The target is a BrnT family toxin: MRFTWNDKKRQTNLRDHRVDFADAVGVFFDDCALTTEDVDAEGEQRLVTMGRDFLDRVLIVVYTERGGDEIRLISARKASPGERKAYAGGANP

The starting binder is a nanobody, numbered sequentially along its chain: QVQLVESGGGLVQPGGSLRLSCAASGFTFDDYYMNWVRQPPGKGLEWVSGIHPTVDAEVYADSVEGRFTIIRDNDKKMVYLQMTSLKTEDTAVYYCAKDKEGGGLIYLDYLDHEGQGTQVTVSS

The predicted pose of the binder on its target:
């Protein structure tokens, strides 16, 4: 799988949310991840995945899919306590 | 002693292709994100691409996406960068770099590049 992002956004996301996009990529390899579709304020469709990153944190990752097996990360943040509870309920086999 | 030895650079025309290699030794290769970084003439280091040690995760800067492919061989302790559709702005010394903590793509200052690099020159 190939992952891309805006390099400036990677830097501001790390500064503002303390999450590096490179670690956030790990959510796409979490078999227990939960994905939903969202629409931003400009009407563009985006995907939202909640899952564990490479550092074993539960994150909320906003992204788009592009052709050729490419995922473009838009933002990533740590899940709230309520979101982590939902993840734990959904991750139960 | 960590050693990273880059090779495969050269002079190429715009639109051309090159394949860079990085031979790694002196550390547990399978524990590390491996990266390519580059230094254009008169400029600082610029991150290019990274690859996760065990899962199928390849990451690319916008400037190279669709043109470059990073490849990892854990058995041979090698990282490659397949470059196609080369542009004059790709001219740089290319280094391979390792990082362990948190994927290691966070800051260029965290990337451990100890090789002499390999020169890529794209010119008409």
């Amino acid at each position: 799988m190939r992952f891309t992002w805006n390099d400036k956004k990677r830097q501001t996301n790390l500064r503002d949310h303390r999450v590096d996009f490179a670690d956030a990529v790990g959510v796409f390899f979490d078999d227990c991840a939960l994905t939903t579709e969202d629409v931003d304020a400009e009407g563009e469709q985006r995907l939202v995945t909640m899952g564990r990153d490479f550092l074993d944190r539960v994150l909320i990752v906003v992204y788009t899919e592009r052709g050729g097996d490419e995922i473009r990360l838009i933002s990533a943040r740590k899940a709230s306590p309520g979101e982590r509870k939902a993840y734990a309920g959904g991750a139960n086999p | 002693q960590v050693q990273l030895v880059e090779s495969g650079g050269g002079l190429v025309q715009p639109g051309g292709s090159l394949r860079l290699s990085c031979a790694a030794s002196g550390f547990t290769f399978d524990d590390y994100y491996m990266n390519w970084v580059r230094q254009p003439p008169g400029k600082g280091l610029e991150w290019v691409s990274g690859i996760h040690p065990t899962v199928d995760a390849e990451v690319y800067a916008d400037s190279v996406e669709g043109r470059f492919t990073i490849i990892r061989d854990n058995d041979k302790k090698m990282v490659y960068l397949q470059m196609t559709s080369l542009k004059t702005e790709d001219t740089a010394v290319y280094y391979c770099a390792k990082d362990k903590e948190g994927g290691g793509l966070i800051y260029l200052d965290y990337l451990d590049h100890e090789g002499q690099g390999t020169q890529v020159t794209v010119s008409s």

All structures and binding effects described here are computed, not measured.

## Round 1: Asp56Leu

The binder's Asp56 hydrogen-bonds to the backbone of target Met1, partly through its own backbone. Does Asp56Leu hurt or help binding?

Prediction: Neither. Leu56 makes no steady contact, and binder Glu58 loses its backbone bond to Met1, while binder Tyr107 comes to rest against target Arg10. That gain may offset the losses. The starting binder remains the parent sequence, the best so far and the basis for the next change.

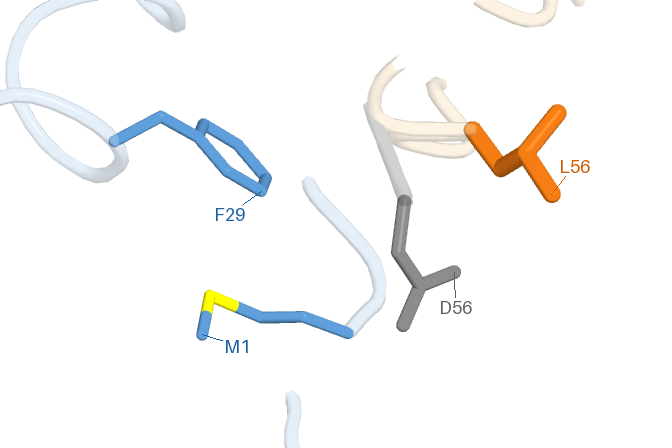
Asp56Leu near target Met1 and Phe29, with the old side chain gray, the new one orange and target residues blue. Throughout, dashed lines are the polar contacts of just the one model drawn; a bond that most other predictions lack is treated as absent in the text.

## Round 2: Tyr33Phe

The binder's Tyr33 lies against target Phe54 and hydrogen-bonds to the backbone of target Ala22. Put plainly, does Tyr33Phe help or harm binding?

Prediction: Neither, really, so the parent sequence stays. Phe33 keeps the Phe54 contact but loses the hydrogen bond, and binder Glu65 slips off target Glu70. The ring seems to matter more than the hydroxyl.

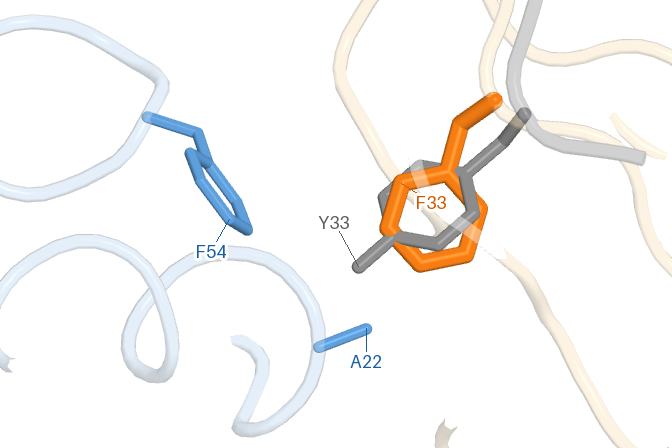
Tyr33Phe with target Ala22 and Phe54.

## Round 3: Val55Leu

The binder's Val55 nestles against target Phe29 and Phe54. In your opinion, does Val55Leu push affinity up or down?

Prediction: Down. The variant cannot be placed reliably on the target. Leucine is hydrophobic too, but its longer reach may crowd the aromatic rings. Val55 stays.

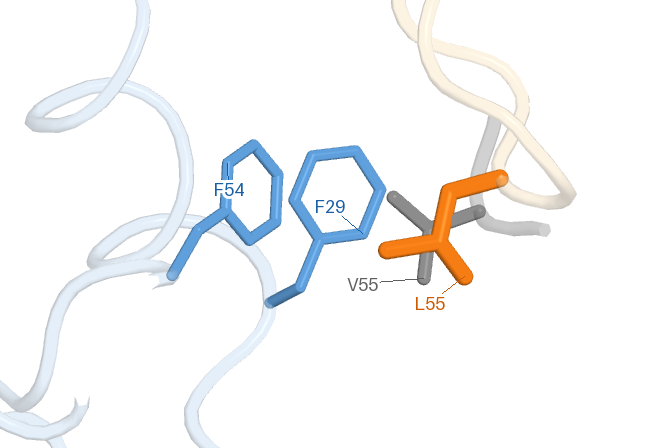
Val55Leu with target Phe29 and Phe54.

## Round 4: Ala57Val

The methyl group of binder Ala57 meets target Phe3 and Phe29. Relative to the parent sequence, would Ala57Val raise or lower binding?

Prediction: Lower it, most likely. No dependable binding arrangement emerges, perhaps because the space fits a methyl group but not a branched side chain. Ala57 is kept.

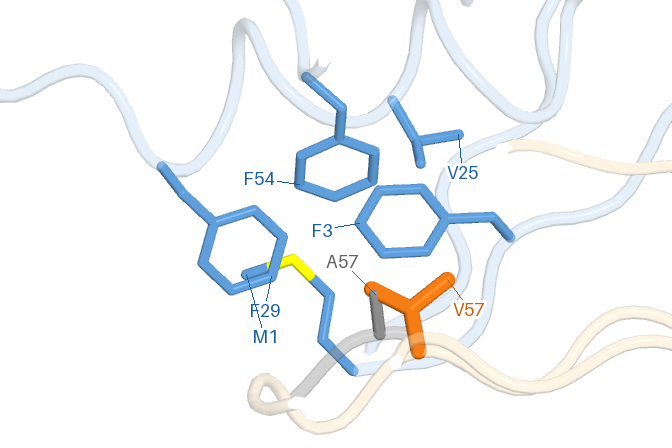
Ala57Val among target Met1, Phe3, Val25, Phe29 and Phe54.

## Round 5: Asp56Gln/Leu105Asp

Binder Asp56 bonds to the backbone of target Met1, while binder Leu105 only grazes target Arg10, Asp20 and Ala22. With Asp56Gln/Leu105Asp, does binding go down?

Prediction: Yes, it drops, and neither change is kept. The binder's placement becomes uncertain. A carboxylate near target Asp20 could be repelled, but neither change is tested alone, so the blame cannot be assigned.

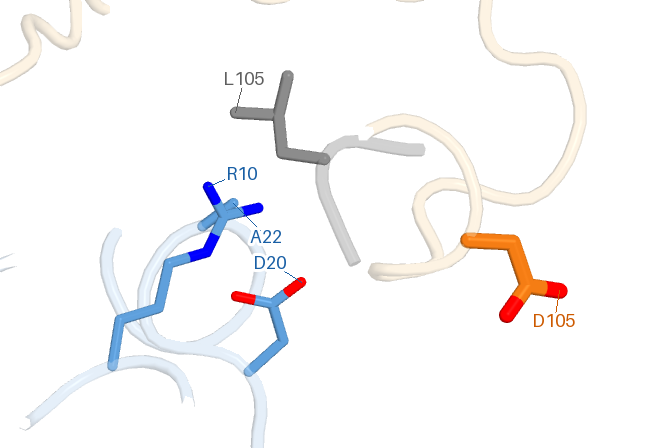
Leu105Asp near target Arg10, Asp20 and Ala22, with the variant laid onto the earlier design's pose.

## Round 6: His52Val/Gly102Arg

Binder His52 leans on target Phe54, and binder Gly102 brushes target Asp23 and Leu55. What happens to binding with His52Val/Gly102Arg?

Prediction: Binding decreases, and the pair is discarded. There is no convincing complex to inspect. Losing the histidine ring, forcing a bulky arginine into a glycine's place, or both could be responsible.

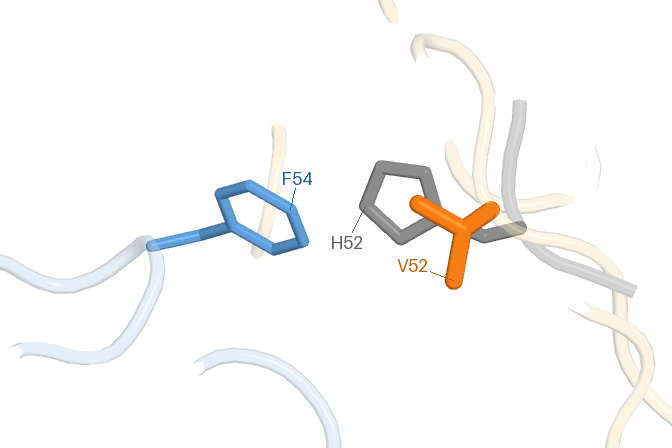
His52Val beside target Phe54.

## Round 7: His52Phe

Binder His52, the neighbor of target Phe54, now changes alone. Would you say His52Phe hurts or helps binding?

Prediction: It hurts. The binder finds no clear seat on the target. A ring alone is apparently not enough, and histidine's smaller size or polar nitrogens may be what suits this spot. His52 stays.

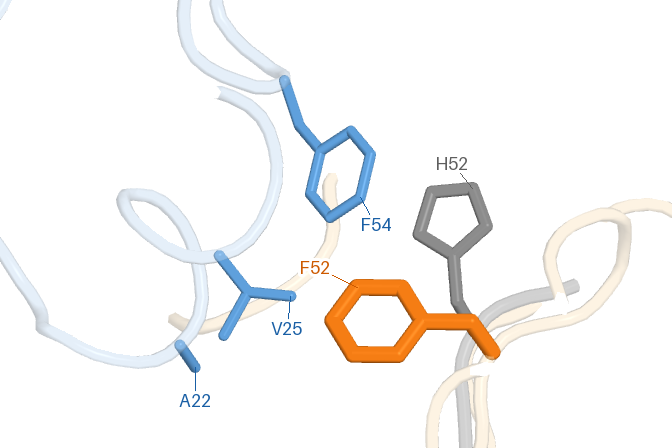
His52Phe with target Ala22, Val25 and Phe54.

## Round 8: Asp56Met

Binder Asp56 still holds the backbone of target Met1. Does Asp56Met help or harm binding?

Prediction: Neither, really, and the parent sequence stands. Like leucine, methionine finds no lasting contact here, and binder Glu58 again loses its backbone bond to Met1. The bonds to this end of the target chain appear to contribute little.

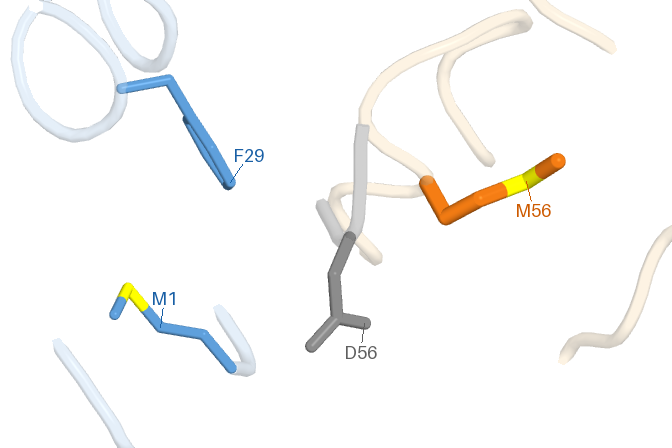
Asp56Met near target Met1 and Phe29.

## Round 9: Tyr33Trp

Binder Tyr33 offers its ring to target Phe54 and a hydrogen bond to target Ala22. Do you think Tyr33Trp moves affinity up or down?

Prediction: Up. Trp33 gives up the hydrogen bond but stays against Phe54, where its broader ring probably covers more hydrophobic surface. Tyr33Trp enters the parent sequence.

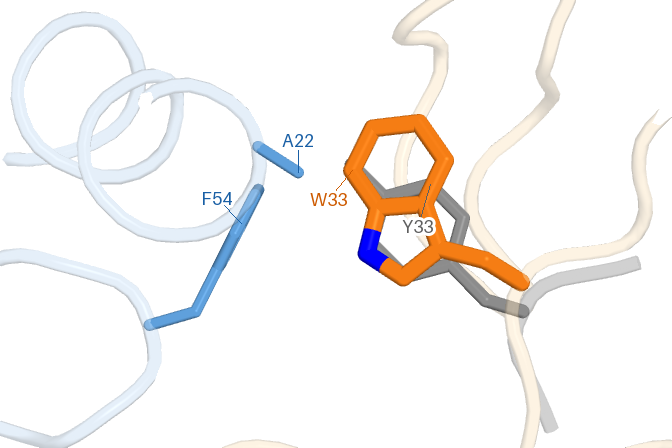
Tyr33Trp with target Ala22 and Phe54.

## Round 10: Ile106Leu

Binder Ile106 rests on target Leu14. Compared with the parent sequence, should Ile106Leu raise or lower binding?

Prediction: Neither; binding likely stays about the same. Leu106 also rests on Leu14, as might be expected of a side chain so similar in size and greasiness. The parent sequence is unchanged.

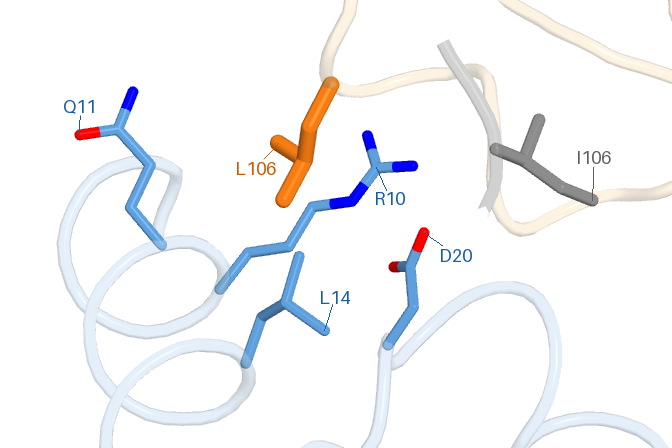
Ile106Leu near target Arg10, Gln11, Leu14 and Asp20, with the old binder laid onto the new pose.

## Round 11: Ile106Leu/Tyr107Leu

Binder Ile106 touches target Leu14, while binder Tyr107 has no regular partner on the target. So does binding go down with Ile106Leu/Tyr107Leu?

Prediction: No, it goes up, and both changes are carried forward. Leu106 has no steady contact and Leu107 only skims target Arg10, so the contacts do not explain the gain. Since Ile106Leu alone is neutral, Tyr107Leu probably matters, by itself or in combination.

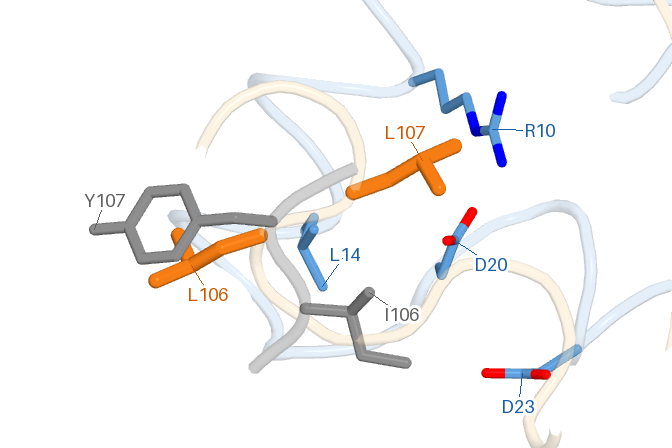
Ile106Leu/Tyr107Leu with target Arg10, Leu14, Asp20 and Asp23.

## Round 12: His52Met

Binder His52 still sits against target Phe54. Suppose His52Met is introduced: what happens to binding?

Prediction: Binding decreases sharply, and His52 stays. The complex no longer has a trustworthy arrangement. Every replacement tried here is nonpolar, which suggests that histidine's compact, polar ring supplies something hydrophobicity cannot.

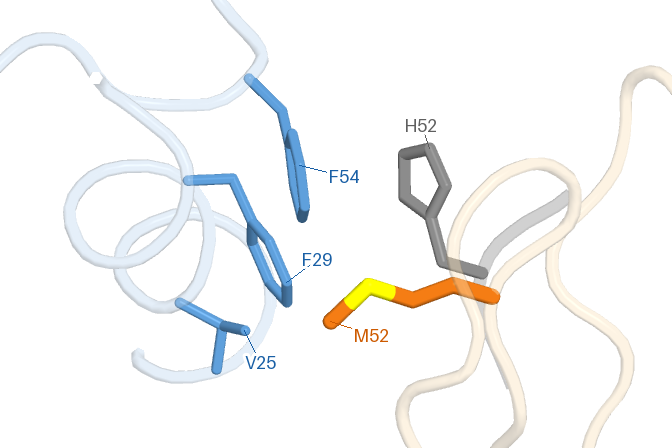
His52Met with target Val25, Phe29 and Phe54.

## Round 13: Trp33Tyr/Gly104Ser

In the current parent sequence, Trp33 covers target Ala22 and Phe54, while binder Gly104 makes no consistent contact. Does Trp33Tyr/Gly104Ser hurt or help binding?

Prediction: It hurts badly, and the pair is dropped. Tyr33 regains its bond to Ala22 and keeps Phe54, Ser104 meets target Leu55, and binder Leu107 reaches target Leu14. However, binder Glu65 and Glu101 lose touch with target Glu70 and Leu55, respectively. Round 9 suggests that removing tryptophan accounts for some of the loss, but serine's share is unknown.

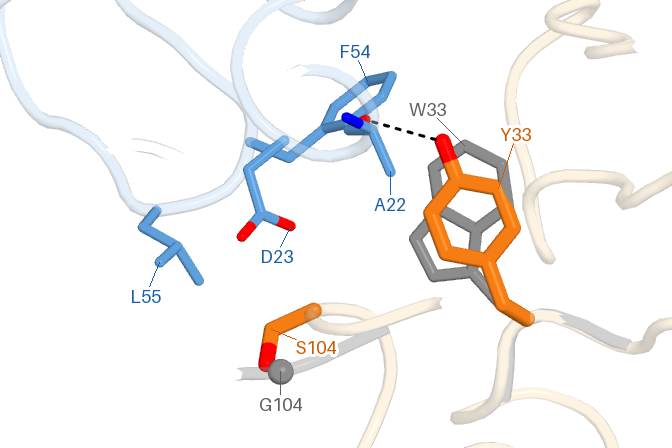
Trp33Tyr/Gly104Ser with target Ala22, Asp23, Phe54 and Leu55.

## Round 14: Gly104Pro

Binder Gly104 has no firm hold on the target. Which way do you expect Gly104Pro to push affinity?

Prediction: Up, and the change joins the parent sequence. Pro104 makes no steady contact itself, but binder Leu105 and Leu106 gain backbone hydrogen bonds to target Arg10, and Leu106 settles against target Trp5. Binder Trp47 lets go of Trp5, and binder Glu101 of target Leu55. Proline restricts the backbone and may hold this loop in a shape that presents its neighbors well.

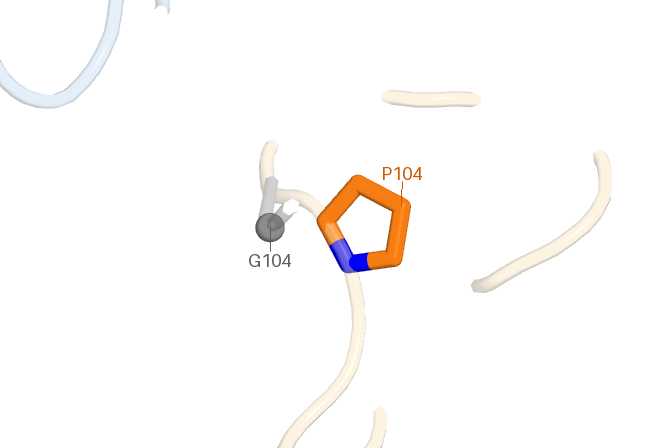
Gly104Pro, with no target residue close enough to be drawn.

## Round 15: Glu58Val

Binder Glu58 pairs its backbone with those of target Met1 and Phe3 and forms a salt bridge with target Arg2. Would Glu58Val raise or lower binding relative to the parent sequence?

Prediction: Lower it, most likely by a lot. Val58 keeps the backbone bonds and touches Arg2, but the salt bridge is gone, and binder Glu65 parts from target Glu70. Nonpolar contact seems a poor substitute for the charge pair, so Glu58 stays.

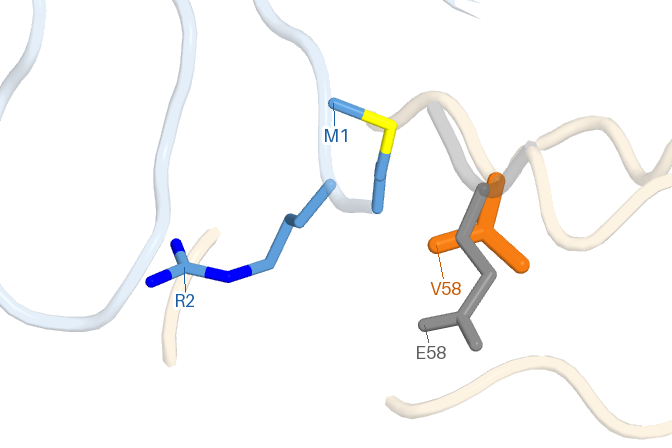
Glu58Val with target Met1 and Arg2.

## Round 16: Leu106Asp

Binder Leu106 now lies against target Trp5 and Ala22, and its backbone bonds to target Arg10. If Leu106Asp is introduced, does binding go down?

Prediction: Yes, it drops steeply, and Leu106 is kept. Asp106 holds none of those contacts. A short, charged side chain probably cannot settle on this hydrophobic patch, which may cost the backbone bond as well.

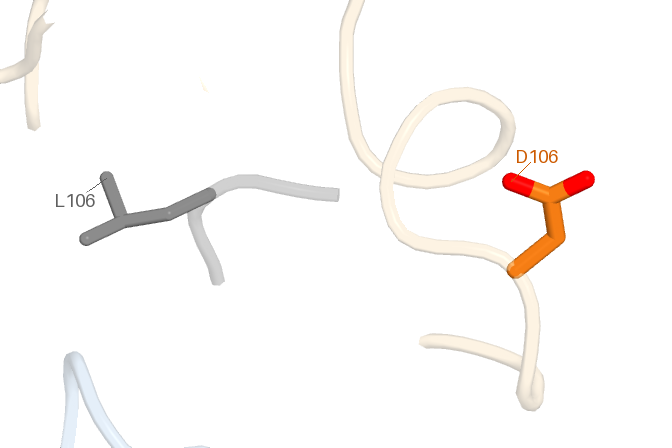
Leu106Asp, with the old binder laid onto the new pose and no target residue close enough to be drawn.

## What this target wants

The best design carries Tyr33Trp/Gly104Pro/Ile106Leu/Tyr107Leu. It has a confidently modelled interface and is predicted to bind far better than the starting binder.

Its sequence is: QVQLVESGGGLVQPGGSLRLSCAASGFTFDDYWMNWVRQPPGKGLEWVSGIHPTVDAEVYADSVEGRFTIIRDNDKKMVYLQMTSLKTEDTAVYYCAKDKEGGPLLLLDYLDHEGQGTQVTVSS

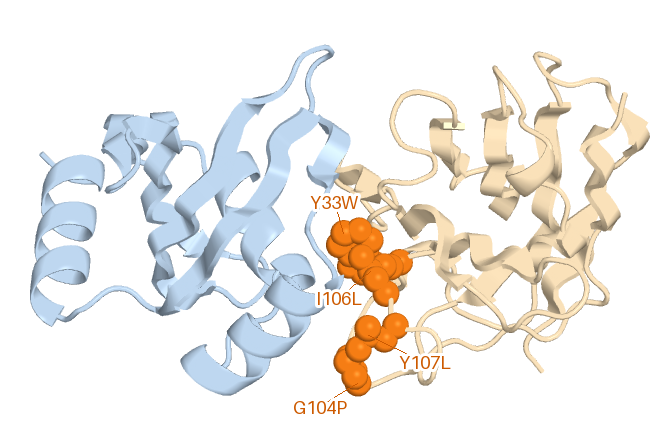
The whole final complex, with the target pale blue, the binder pale orange and the side chains that differ from the start as orange spheres.

The predictions favor a binder strand that pairs, through the backbones of Glu58 and Tyr60, with target Phe3. They also favor acidic side chains nearby: binder Glu58 and Glu65 form salt bridges with target Arg2, and binder Asp62 with target Arg72, though only Glu58 is tested. Binder position 56 is tolerant, accepting leucine or methionine.

Against the target's Phe3, Phe29 and Phe54, the predictions favor a precise fit: a broad tryptophan at binder position 33, histidine at 52, compact valine at 55 and small alanine at 57. In the binder's long loop they favor proline at 104 followed by leucines at 105 to 107, which together meet target Trp5, Arg10 and Ala22.

They argue against enlarging binder positions 55 or 57, making 52 nonpolar, removing the charge at 58, or placing an acid at 106 and possibly at 105.